Student: The target is a PknH-like extracellular domain-containing protein from Actinomycetes.

Target sequence: MRSCLVAAATLVLLATTTGCDDVEAKPKGAVAVGADALSTTQKDALVTVKRAVTSATQASGGTPHQVGDRTNASTCGELYPKRFQTLEVNGSFVVEGAERAAVVADVRDAWLAEGWKPKVGGAEVAGEDDQVSATVPSSSGVELSVRATVLQGTGKAPVNISVSTPCLDLSEEALADLDVQPVDED

Starting minibinder: GRYVYEIKVFPFEGPELNYVRLEVYRQDVDDPDDLKLIQVDNEIYESEEELEEIIRKVREEVARL

This is the structural model for those sequences.
């Protein structure tokens, strides 16, 4: 009891550690976002993914393409309070008869033409040189990450494009707005 | 340190291709700001069963960490 308790669920346990009042974990660099900024950020992410997919598809000769029509939220990490969320939206296309490296170059060039500063090589994990990435500002002030990952299939190059936010520190009103529209699984 | 792991799964079902990206994050229990992306898998899948198998394999790998 004294400690934070058992819970129910398994979750609670978490915590329980002996402690004292547990220190609230906070992600570094989280961006404070209220409800209006959240709405603006979501809209800008959707516009950005559409621009990213359309330009890349056109430059590489890819078809067919699809673009997500809503953002999906997930926590910034298991140990952070729930108000810390990241948003993401995806799109994809396929280039027939293409080699991965050629498609990577086409995507980079397309995003240069959009006025972004793309670079090849996503150094998220060693060995990923099949990515193009850029940072795109939104009108809310949140910087969006745009990434393309190009795979090599037999006789084709599938491309996944994601637009994501950094970790957002959502106000209570913003978090409630997110819960009203839970749409996709993670 | 002790770690907590999160697997984020980003499937996409397109008209001619299904694609999934899995990201594994590691967070240090004693220093929660030490959150790192430690693994990324990108796979083409053709059925829901293949998707579940891909996820299961990553889940098993993470469980051994």

Tutor: All structures and outcomes here come from computed models, not from measurements.

Student: What does F12→M do? F12, on the binder's first strand, rests against the target's Q66, G91 and S92.

Tutor: It ranks worse than the starting design, which remains the parent. The mutant cannot be placed reliably on the target. A flat ring may suit this patch better than a flexible chain.

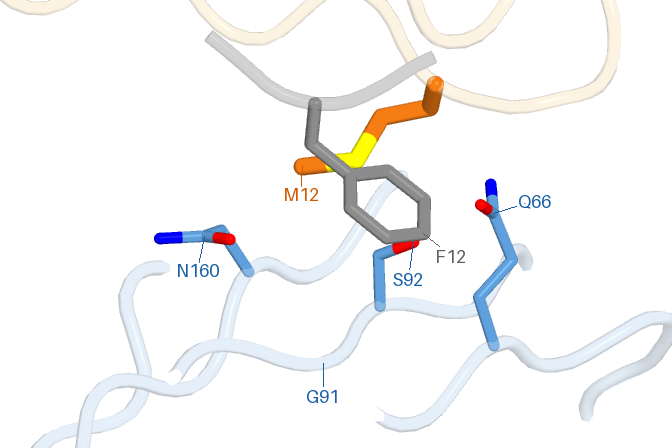
F12→M near the target's Q66, G91 and S92, with the old side chain gray, the new one orange and target residues blue. Here and below, any dashes link polar atoms that lie close in one sampled model; the text follows the consensus of the predictions, so the two can differ.

Student: And F12→W + P15→A + Q27→F? In the binder, loop residue P15 touches the target's P64 and Q66, while second-strand Q27 hydrogen-bonds to the backbone of the target's E78 and L79.

Tutor: The combination is predicted to be deleterious, again with an uncertain binding mode. Phenylalanine cannot make Q27's hydrogen bonds, but any of these mutations could be responsible.

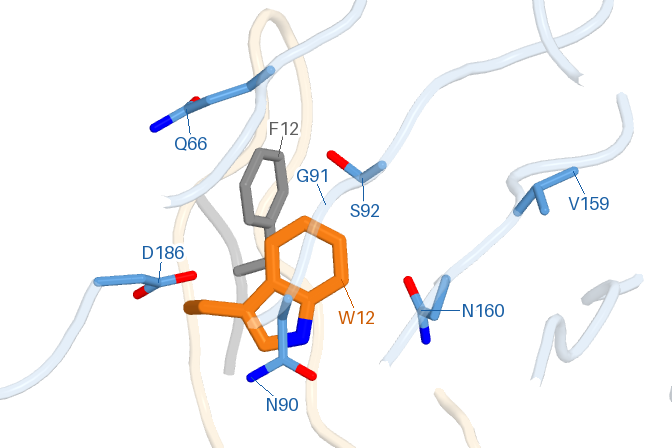
F12→W beside the target's Q66, N90, G91 and S92.

Student: What about L37→E? This third-strand leucine lies against the target's E124 and V125.

Tutor: It is predicted to be neutral, so the parent stays. The binder shifts and E37 forms a salt bridge with the target's R147, while the binder's V40 leaves the target's V125. Gains and losses may cancel.

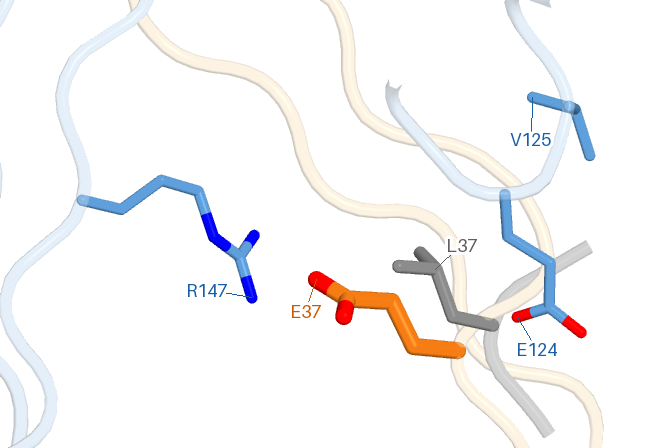
L37→E with the target's E124, V125 and R147.

Student: Suppose it comes as R21→F + L37→E + Q39→R? The binder's R21, on the second strand, forms a salt bridge with the target's E124 and a hydrogen bond with its T149. The binder's Q39 grazes the target's V125.

Tutor: This ranks far higher and becomes the parent. The binder repositions, with F21 against the target's T149 and N160, E37 paired with its R147, and R39 still peripheral. The binder's L17 and Y19 also reach the target's H65. A ring may cover these strands better than arginine, though no mutant isolates R21→F.

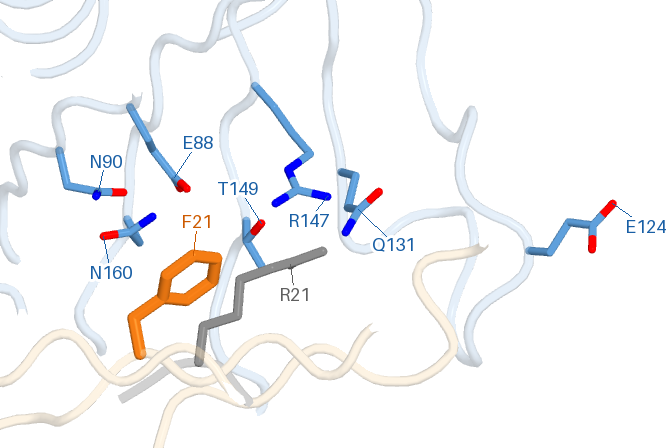
R21→F among the target's E124, R147, T149 and N160.

Student: How does L17→Y + I44→K + V62→F fare? Loop residue L17 touches the target's V94, K156 and P158, and its backbone bonds to the target's H65. Third-strand I44 also meets that proline, while V62, in the binder's helix, has no consistent target contact.

Tutor: It is expected to hurt greatly, and no dependable complex emerges. Extra bulk and charge around the target's P158 could be the trouble, as could disturbing the binder's helix.

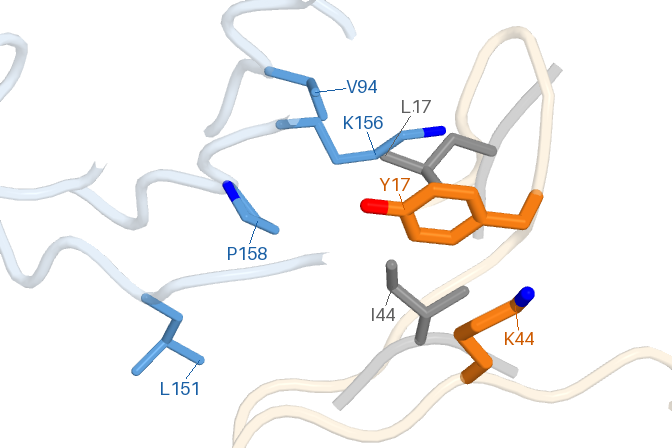
L17→Y and I44→K near the target's V94, L151, K156 and P158.

Student: And E16→P? In the parent, this loop glutamate forms a salt bridge with the target's K156.

Tutor: It is predicted to be beneficial and is carried forward. P16 settles against the target's H65 and V94. The exposed salt bridge may be worth little, and proline could offer nonpolar contact or a stiffer loop.

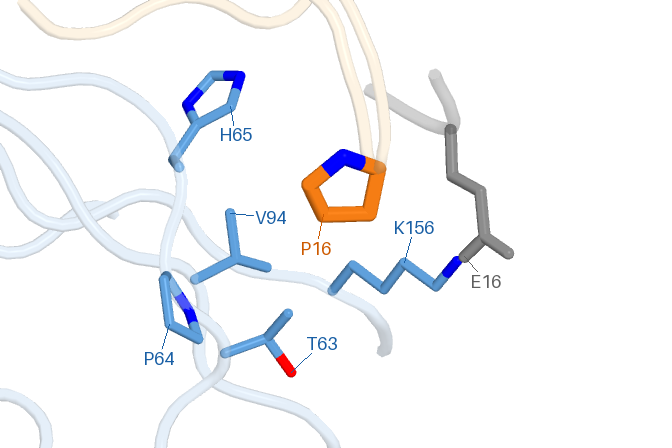
E16→P near the target's H65, V94 and K156.

Student: What of Y19→F + L35→Y + N42→M? Second-strand Y19 touches the target's H65, S92 and P158 and hydrogen-bonds to its N160. On the third strand, L35 brushes the target's C76 and G77, while N42 touches its L151 and bonds to its T149 backbone.

Tutor: The ranking hardly moves, and the parent stays. Y35 sits closer against the target's C76 and G77, and M42 spreads from its T149 to its N160. Added packing may offset the hydrogen bonds that F19 and M42 cannot make.

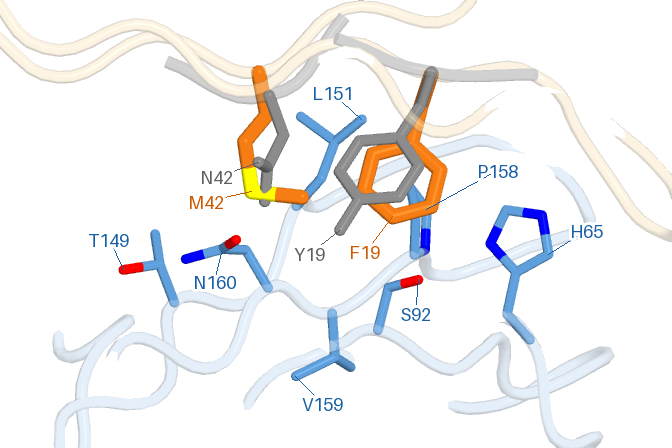
Y19→F and N42→M with the target's H65, S92, L151, P158 and N160.

Student: What if it is L17→I + Y19→F + N42→M, changing the leucine beside the target's V94 and P158 instead?

Tutor: That ranks far lower than the parent. I17 keeps leucine's partners, while M42 covers only the target's T149, V150 and L151. Isoleucine's branching may strain the loop, or Y35 may have been compensating before. The contacts don't settle it.

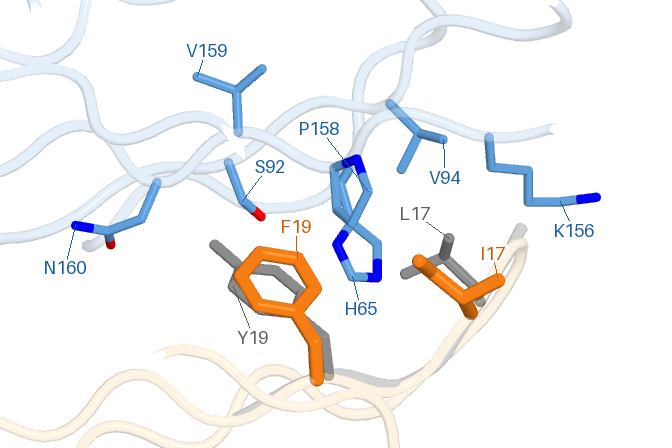
Y19→F and L17→I near the target's H65, S92, V94 and P158.

Student: How about F12→Y? F12 now lies against the target's Q66, N90 and G91.

Tutor: It is expected to reduce affinity sharply. Y12 hydrogen-bonds to the target's N90 but leaves its G91, and the binder's K8 loses a salt bridge with the target's E88. Accommodating the hydroxyl probably unsettles the first strand.

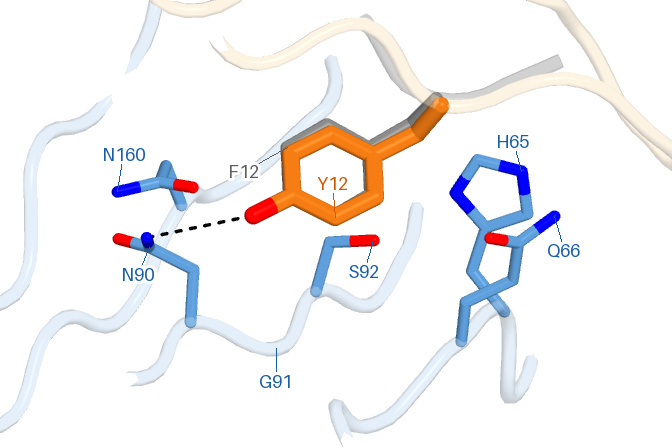
F12→Y beside the target's Q66, N90 and G91.

Student: And E6→Q? This first-strand glutamate only skims the target's S74 and T75.

Tutor: It is expected to enhance affinity, giving a new parent. Q6 hydrogen-bonds to both the backbone and side chain of the target's T75, and the binder's F10 gains contact with the target's N72. An amide can donate hydrogen bonds, and it may also relieve repulsion from the target's nearby E78.

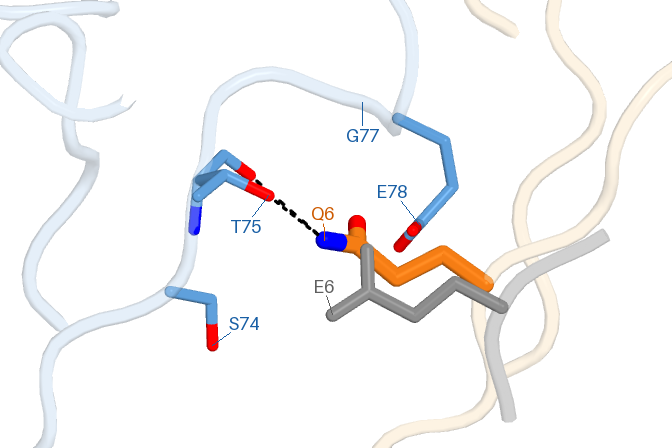
E6→Q with the target's S74, T75 and E78.

Student: What happens with K8→S + F21→W + E37→Q? K8 and E37 pair with the target's E88 and R147, respectively, and F21 covers its T149 and N160.

Tutor: The mutant ranks much worse, with no trustworthy placement. Removing the salt bridges and enlarging the central ring are both plausible causes.

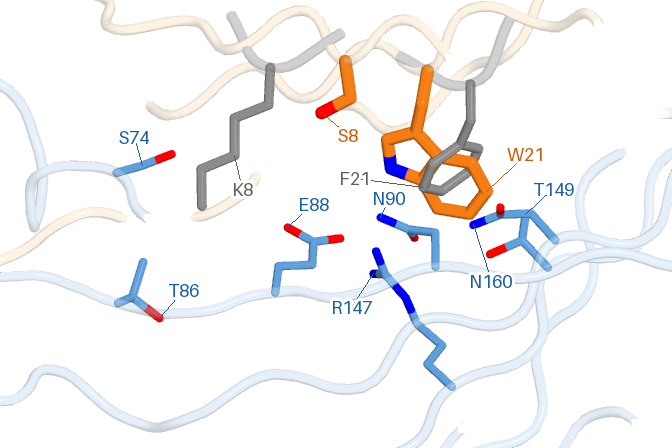
F21→W and K8→S, laid onto the parent's pose, near the target's E88, T149 and N160.

Student: And E13→R? This loop residue's backbone hydrogen-bonds to the target's Q66.

Tutor: The charge reversal is predicted to be neutral and is not kept. R13 makes the same backbone bond, so the side chain probably matters little.

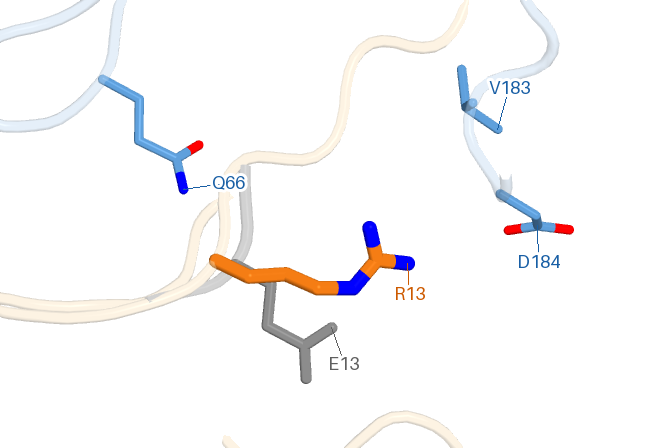
E13→R near the target's Q66, V183 and D184.

Student: What about F10→Q + F21→G + L35→F? First-strand F10 lies over the target's N72, E88 and N90, F21 over its T149 and N160, and L35 against its G77.

Tutor: This is predicted to be strongly deleterious. Q10 retains only the target's N90, and G21 scarcely reaches its N160, although F35 adds its C76. Stripping the rings from the center probably costs more than the edge regains.

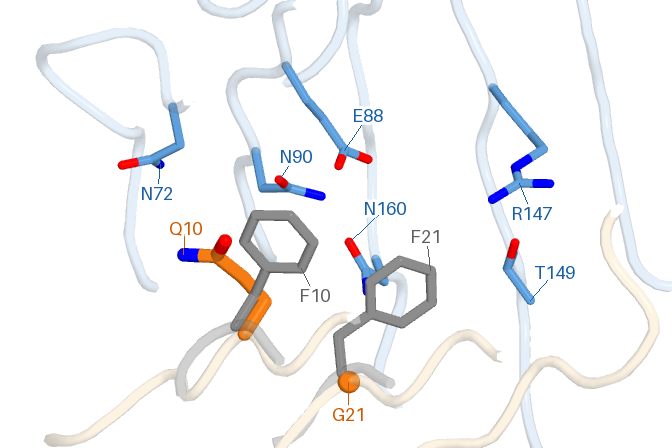
F10→Q and F21→G among the target's N72, E88, N90, T149 and N160.

Student: And Y5→G? This first-strand tyrosine makes only glancing contact with the target's E78.

Tutor: It ranks far lower. The binder shifts, its V4 leaves the target's E78 and L79, and its Q6 loses the bond to the target's T75 backbone. Y5 may support the binder's own fold, and glycine tends to destabilize strands.

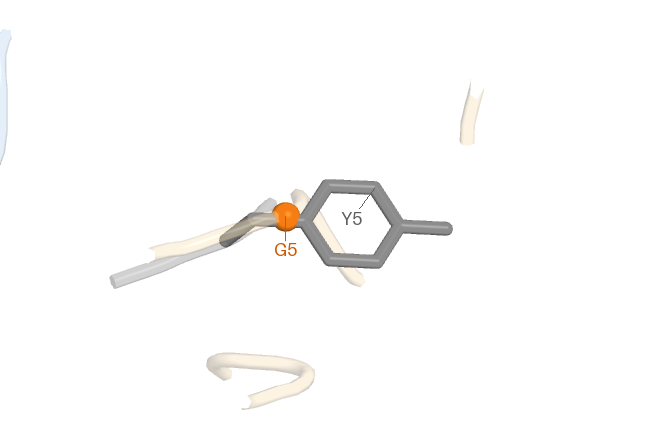
Y5→G, with the parent laid onto the new pose and no target residue close enough to draw.

Student: How does P16→Q compare, given that the proline touches the target's H65 and V94?

Tutor: It ranks about level, so proline stays. Q16 keeps contact with the target's V94 and hydrogen-bonds to its P64 backbone. Perhaps the earlier gain owed more to removing glutamate than to proline's rigidity.

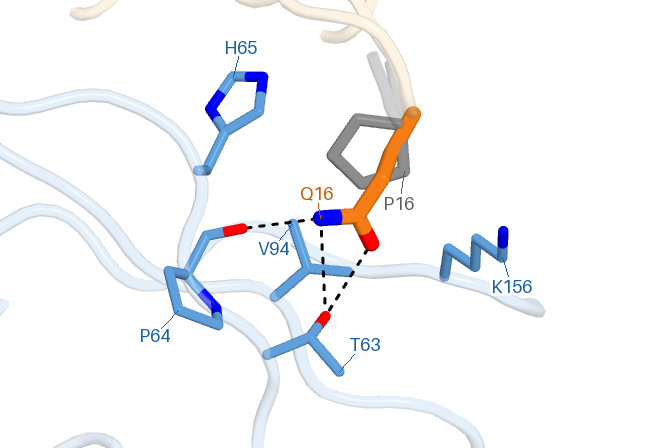
P16→Q near the target's P64, H65 and V94.

Student: What of F10→L + F12→Y + N42→L? Both phenylalanines flank the target's N90, while N42 touches its L151 and now bonds to its P158 backbone.

Tutor: These are expected to hurt substantially. L10 loses the target's N90, Y12 hydrogen-bonds to it, and L42 touches the target's L151 and N160 without the backbone bond. The binder's K8 again loses its salt bridge. F12→Y could suffice, given its result alone in an earlier parent.

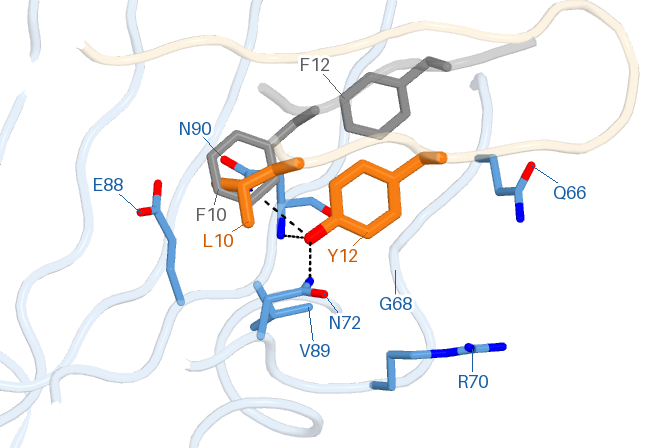
F12→Y and F10→L around the target's G68, N72, E88 and N90.

Student: And Q27→Y? Q27 lies against the target's G77 and L79 and bonds to the backbone of its E78 and L79.

Tutor: That ranks much worse. Y27 keeps only the target's G77, and the binder's V4, Q6 and F10 also lose contacts. The amide probably anchors this target loop in a way a ring cannot.

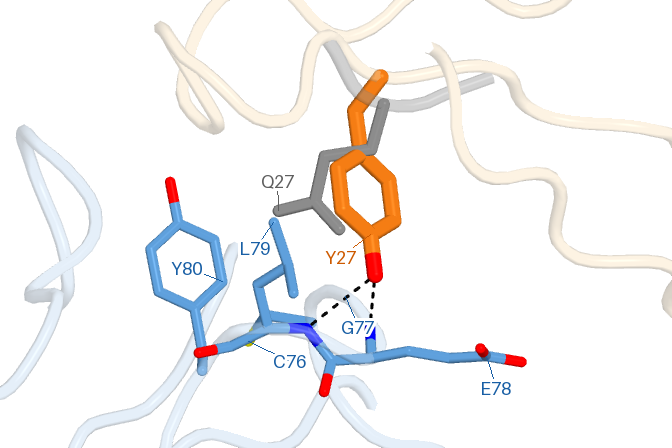
Q27→Y beside the target's G77, E78 and L79.

Student: Which design comes out best overall?

Tutor: The one carrying E6→Q + E16→P + R21→F + L37→E + Q39→R. It ranks far above the start, and its interface is predicted with confidence.

Final sequence: GRYVYQIKVFPFEGPPLNYVFLEVYRQDVDDPDDLKEIRVDNEIYESEEELEEIIRKVREEVARL

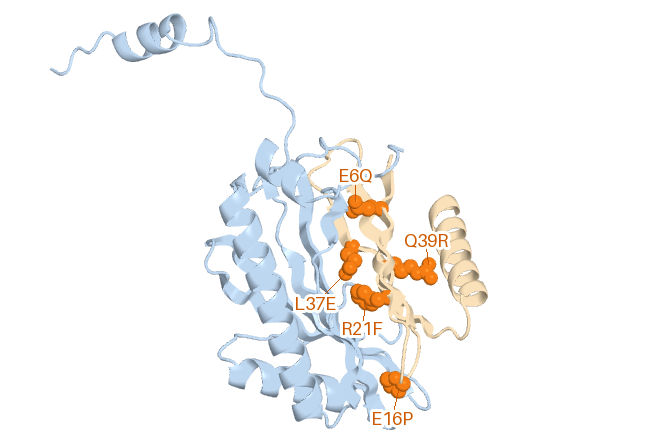
The final complex, with the target pale blue, the binder pale orange and side chains that differ from the start as orange spheres.

Student: So what does this target want from a binder?

Tutor: The predictions favor aromatic rings across its strands: the binder's F10 and F12 around the target's N90, and F21 over its T149 and N160. Position 12 prefers phenylalanine to methionine or tyrosine, while the evidence for 10 and 21 comes from combined mutations.

Around those rings, the models favor glutamines at binder positions 6 and 27, bonding to the target's T75, E78 and L79. The binder's K8 and E37 complement the target's E88 and R147, though L37→E alone is neutral. Its L17, Y19, N42 and I44 surround the target's P158, and no combination changing them ranks higher. Position 13 accepts either charge, and 16 suits proline or glutamine.

The predictions argue against glutamate at 6 or 16, an aromatic at 27, and glycine at 5, where even a residue that hardly meets the target appears to matter.